# A nanobody against a PAS domain-containing protein from Aequorivita

The binder covers a mostly helical surface of a PAS domain-containing protein from Aequorivita, where isoleucines, phenylalanines and histidines lie among glutamates and lysines. No binder here has been made or tested; structures and outcomes alike are computed.

Target sequence: MEQENDFIKREIQKLTMILMKLFDKTSSADVNSFEAVVFETNEKLEEFFGFTLNEIATTENSKLMEKAESFHEVHLEKLIEVVYQIIQKSEEVKMDFDFETKELSKKLLLMIDFANDKSKSFSVERMNMKSQLIKNSNK

Starting nanobody: QLQLVESGGGLVQAGGSLRLSCTASGSTYLMGWFRQGPGKEREFVAYIFVGGRNPYYADSVKGRFTISRDNAKNTLYLQMNSLKSEDTAVYYCAAIPPEDPNFDLVWGKGTRVTVSS

Numbering runs sequentially along each chain, not by an antibody scheme. Each step makes replacements in the template, the best design so far.

1. Following Gly52Val and Tyr56Val, how does the binder compare with the template? It is predicted to bind worse. Gly52 only grazes target residues 46 to 50, while Tyr56 hydrogen-bonds to target Glu47. Valine's side chain cannot make that bond and may crowd position 52, but the variant has no reliable pose to show either effect.

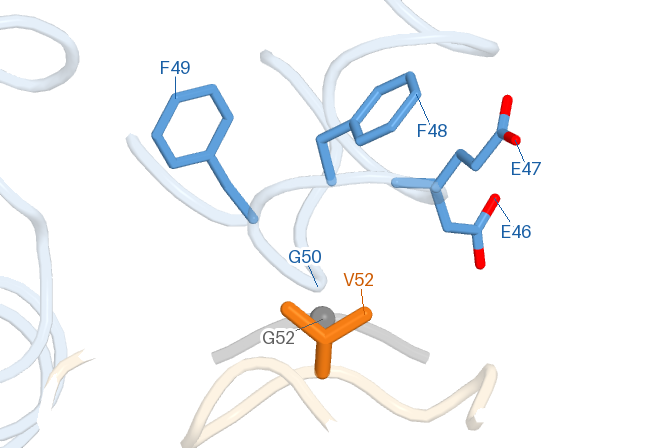
Gly52Val beside target Glu46 to Gly50, with the old residue gray, the new one orange and the target blue. The close-ups each come from a single predicted structure, whose polar contacts are dashed; the text goes by what most predictions agree on, which may be fewer bonds.

2. Does Phe49Tyr improve complementarity at the interface? No, predicted binding worsens. The binder's Phe49 rests against target Leu15 and Phe48, a hydrophobic patch. Tyrosine adds only a hydroxyl, and with the variant's placement uncertain, the contacts do not explain the loss.

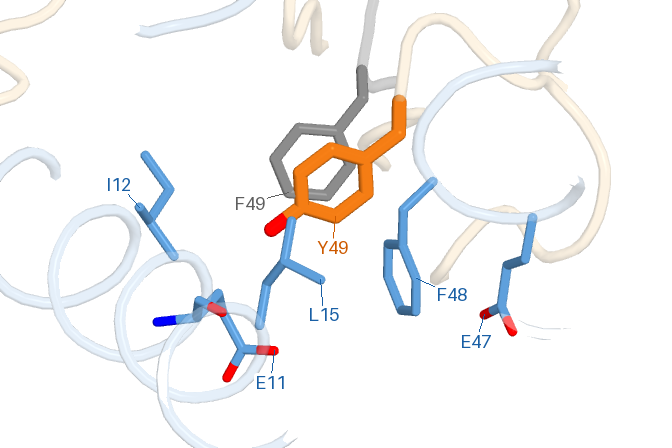
Phe49Tyr with target Ile12, Leu15 and Phe48.

3. How would Tyr29Asp and Gly51Asp change engagement with the target? They greatly weaken modelled engagement. Tyr29 lies against target Ile12, Phe71, His72 and His75, hydrogen-bonding to the last, and Gly51's backbone bonds to target Gly50 and Lys67. No dependable pose emerges; losing the ring and adding two negative charges could each be costly.

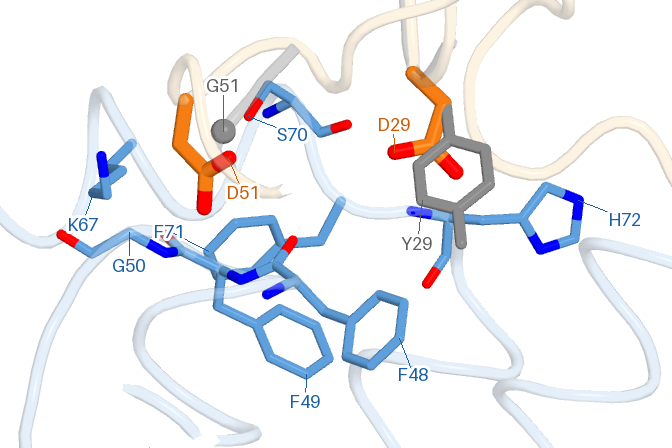
Tyr29Asp and Gly51Asp laid onto the template's pose, with target Gly50, Lys67, Phe71 and His72.

4. Is there any penalty from Pro98Glu and Pro101His? Yes, a large one is predicted. In the binder's third binding loop, Pro98 meets target Ser70 and Pro101 brushes target His72. The variant cannot be placed reliably, perhaps because the loop changes shape or the new glutamate repels target Glu69 and Glu73.

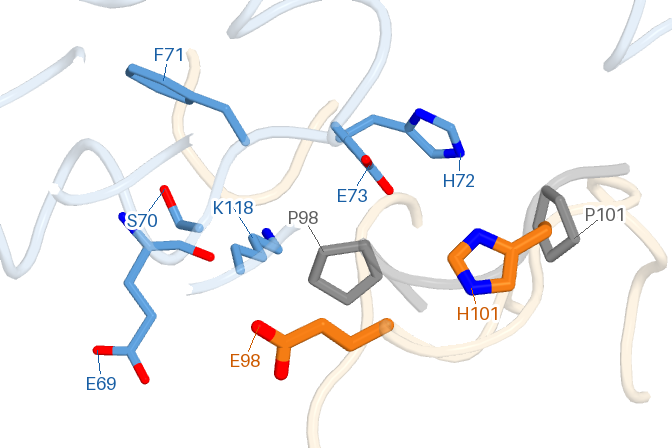
Pro98Glu and Pro101His with target Glu69 to Glu73.

5. After Asn102Leu and Leu105Phe, where does the binder stand against the template? It is expected to bind worse. Asn102's backbone bonds to target Lys9, and Leu105 fits against target Glu4, Asn5 and Ile8. Phenylalanine may be too bulky beside this helix, though no trustworthy pose confirms it.

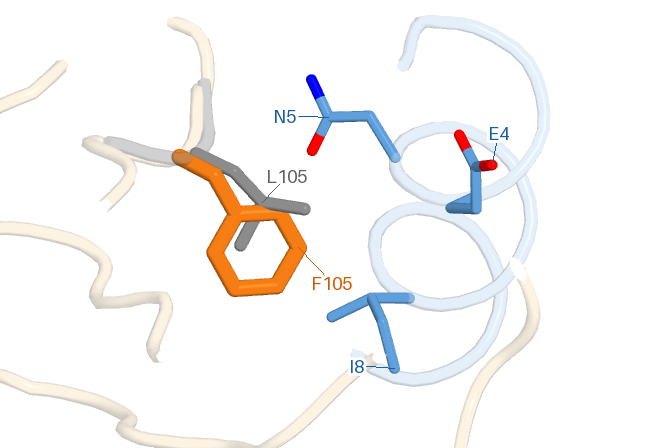
Leu105Phe with target Glu4, Asn5 and Ile8.

6. Do Tyr47Lys and Asp100Thr improve the fit? No, computed binding is far worse. Tyr47 covers target Phe7, Ile8 and Glu11 and hydrogen-bonds to that glutamate, while Asp100's backbone bonds to target His72. The new pose is unresolved. Lysine is probably a poor substitute for the broad ring, but threonine may share the blame.

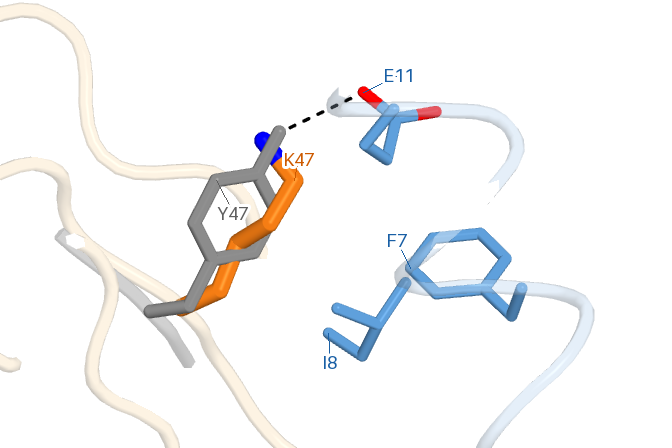
Tyr47Lys with target Phe7, Ile8 and Glu11.

7. What would Phe49Arg and Arg53Leu do to engagement? They are predicted to weaken it sharply. Arg53 forms salt bridges with target Glu46 and Glu55, which leucine cannot do, and arginine at binder position 49 would bring charge to target Leu15 and Phe48. Both are plausible costs, although the variant finds no convincing pose.

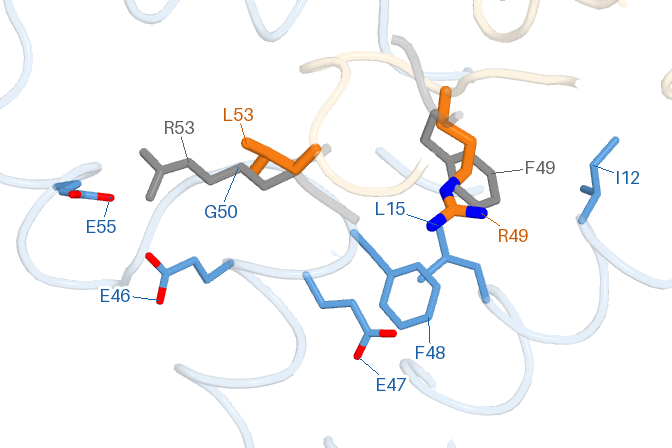
Phe49Arg and Arg53Leu with target Leu15, Glu46, Phe48 and Glu55.

8. Does Asp104Glu carry a penalty? None is predicted, and no bonus either. The longer acid keeps the salt bridge to target Lys9 and adds a hydrogen bond to target Asn5, while binder Asn102 loses its backbone bond to Lys9. These changes may cancel, and the starting design remains the template.

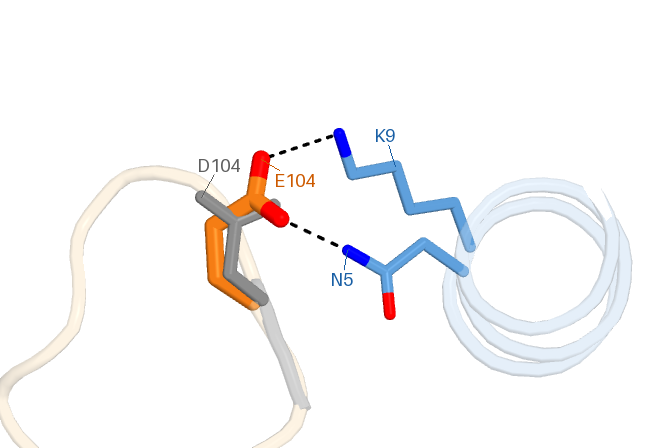
Asp104Glu with target Asn5 and Lys9.

9. Following Pro97Gly and Glu99Arg, how does the binder compare? It is predicted to bind far better and becomes the template. Position 97 skims target His72 before and after. Glu99 has no steady partner, whereas arginine hydrogen-bonds to the backbone of target Glu69. Elsewhere, binder Tyr29, Phe49 and Val50 gain packing, while Gly51 loses its backbone bonds. Positive charge may suit this acidic neighbourhood, and glycine may let the loop settle, but their effects cannot be separated.

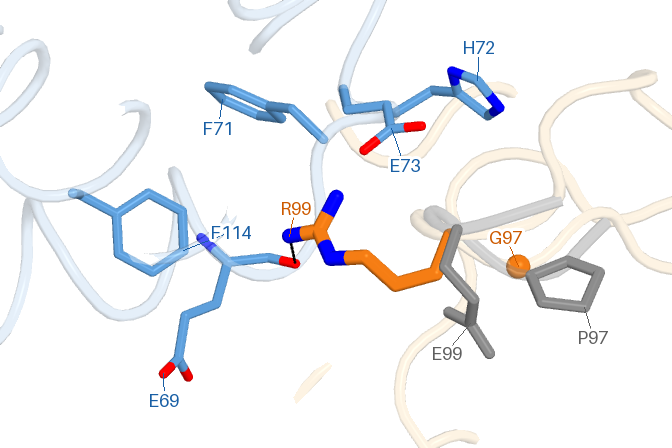
Pro97Gly and Glu99Arg with target Glu69, His72 and Glu73.

10. Does Asn54Phe make the surfaces more complementary? No, modelled binding worsens. Asparagine touches target Glu47 and Phe48, but phenylalanine reaches only Glu47, and binder Arg53 loses its packing against that glutamate. The larger ring seems to fit less well.

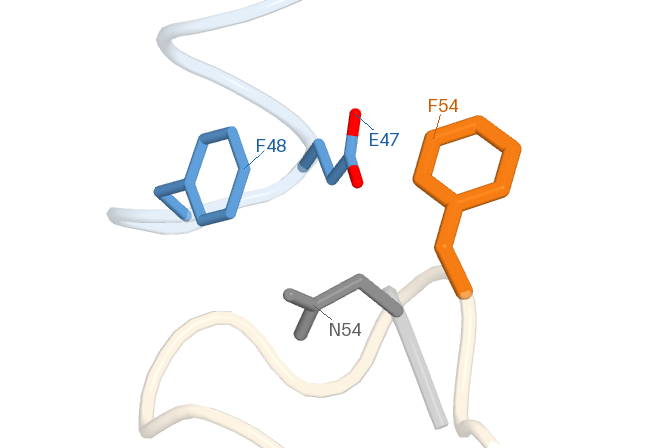
Asn54Phe with target Glu47 and Phe48.

11. How would Tyr29Phe and Gly51Lys alter engagement? Predicted engagement becomes much weaker. Position 29 keeps most of its packing but loses target Phe49 and the hydrogen bond to target His75. Lysine, unlike the glycine, bonds to target Gly50 through its backbone and lies along target Lys67, Ser70 and Phe71. The missing hydroxyl, or like charge beside Lys67, may outweigh these gains.

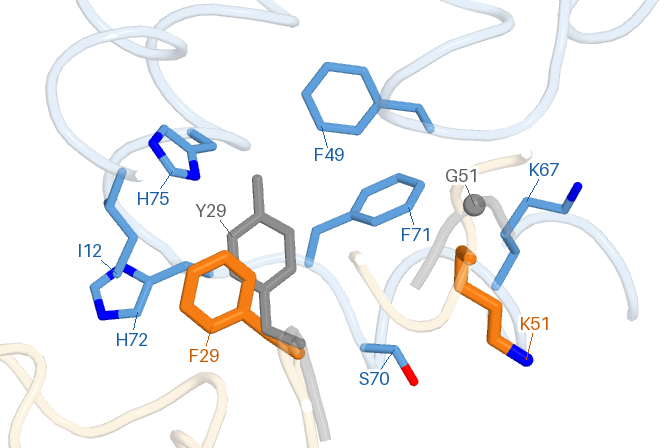
Tyr29Phe and Gly51Lys with target Lys67, Phe71 and His75.

12. Any cost from Val50Met? Yes, a penalty is predicted. Valine sits against target Phe71, whereas methionine merely grazes target Ser70. Binder Tyr29, Leu30 and Phe49 also each lose a packing contact, and new backbone bonds at positions 51 and 53 apparently do not compensate.

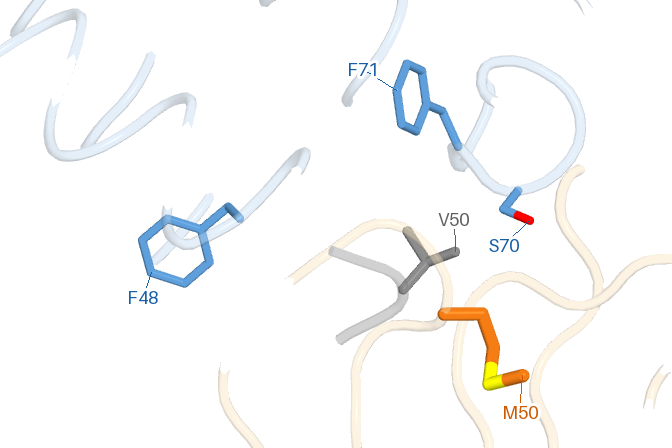
Val50Met with target Phe48, Ser70 and Phe71.

13. With Gly51Tyr, how does the binder measure up to the template? It is expected to bind better, and the replacement is carried forward. Where glycine makes little contact, tyrosine leans on target Lys67 and Phe71 and forms a backbone bond with target Gly50. Binder Arg53 also regains bonds to the target's backbone. Some packing is lost elsewhere, but the uncharged ring plausibly covers unused surface.

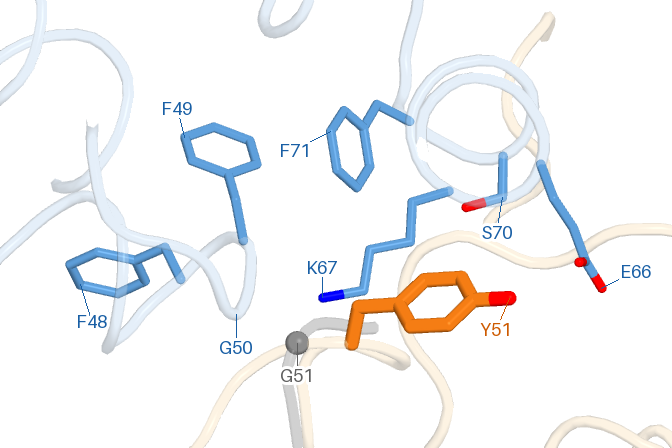
Gly51Tyr with target Gly50, Lys67 and Phe71.

14. Do Phe49Tyr and Asp100Ser improve complementarity? Yes, predicted binding improves, and both join the template. Tyr49 keeps target Leu15 and Phe48 but loses Ile12. Ser100 retains the backbone bond to target His72, and binder Arg99 gains contact with target Glu73. Because Phe49Tyr alone is unfavorable in step 2, removing an acid near Glu73 is a tempting explanation, but the template has changed since then and neither replacement is isolated here.

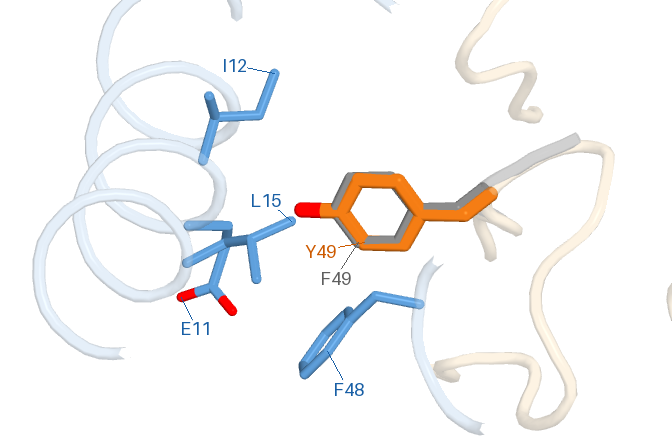
Phe49Tyr with target Glu11, Ile12, Leu15 and Phe48.

15. How would Tyr51Asp affect engagement? It greatly weakens computed engagement. Aspartate still touches target Lys67 but loses the backbone bond to target Gly50, and binder Tyr56 loses its bond to target Glu47. A short acid seems ill suited to this glutamate-rich region, even with a lysine nearby.

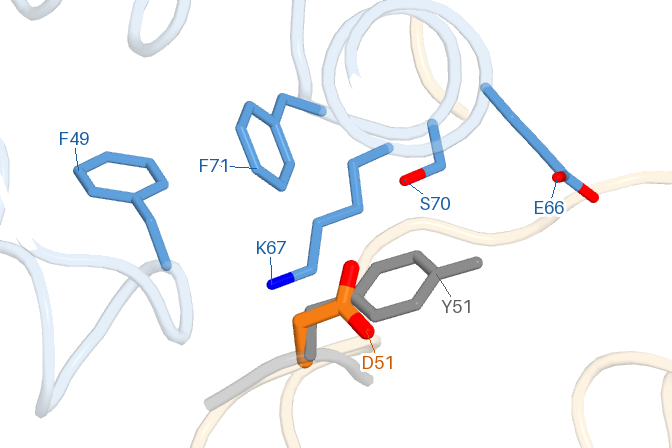
Tyr51Asp with target Glu66, Lys67 and Phe71.

16. Is there a price for Ile96Val? None is predicted, nor any gain, so the template keeps isoleucine. Valine trades packing against target Ile12 for glancing contacts, and binder Asn102 loses its bond to target Lys9. Those contacts appear to contribute little.

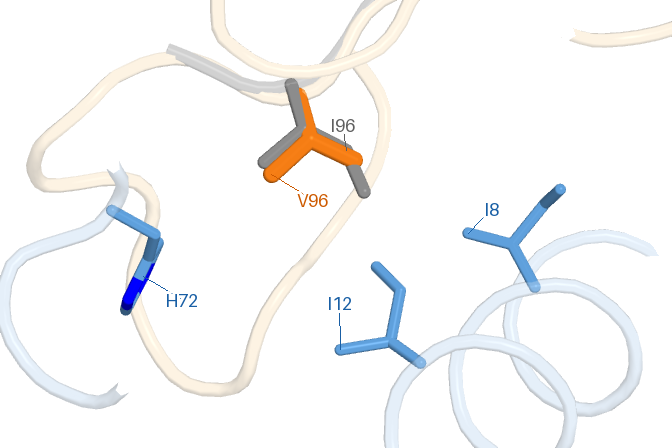
Ile96Val with target Ile8, Ile12 and His72.

17. Following Tyr51Met, how does the binder compare with the template? It is predicted to bind comparably, and tyrosine stays. Methionine preserves the backbone bond to target Gly50 and the contact with target Lys67, and also reaches target Phe71. This suggests that uncharged bulk matters more here than an aromatic ring.

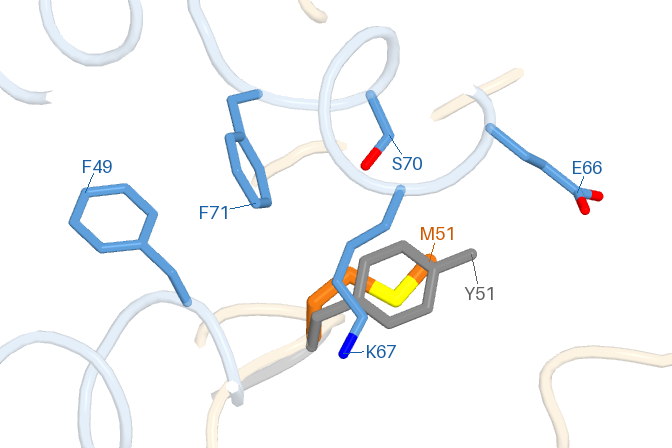
Tyr51Met with target Lys67, Ser70 and Phe71.

The best design comes from step 14. It carries Phe49Tyr, Gly51Tyr, Pro97Gly, Glu99Arg and Asp100Ser, has a confidently modelled interface, and is predicted to bind far better than the starting nanobody.

Final sequence: QLQLVESGGGLVQAGGSLRLSCTASGSTYLMGWFRQGPGKEREFVAYIYVYGRNPYYADSVKGRFTISRDNAKNTLYLQMNSLKSEDTAVYYCAAIGPRSPNFDLVWGKGTRVTVSS

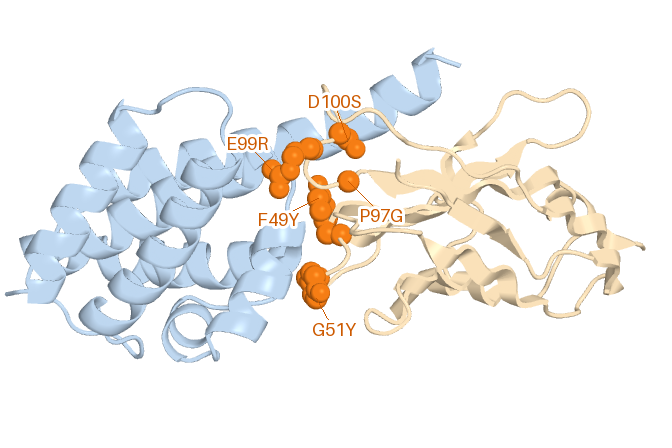
The final complex, with the target pale blue, the binder pale orange and the changed side chains as orange spheres.

What, then, does this target want? The predictions favor aromatic side chains on its hydrophobic patches: binder Tyr29 against target Phe71 and His75, Tyr47 against target Ile8 and Glu11, and a ring at binder position 49 against target Leu15 and Phe48. Binder Phe103 also packs broadly, though it is never varied. Around these, binder Arg53 and Tyr56 pair with target Glu46 and Glu47, and either acid at position 104 pairs with target Lys9. The evidence for positions 29, 47, 53 and 56 comes only from paired replacements.

The predicted gains favor a large uncharged side chain at binder position 51, Gly97 together with Arg99, and Tyr49 together with Ser100. The models argue directly against aspartate at 51, methionine at 50 and phenylalanine at 54. Less directly, they warn against charged replacements for the contacting rings and against exchanging Pro98 and Pro101 for glutamate and histidine.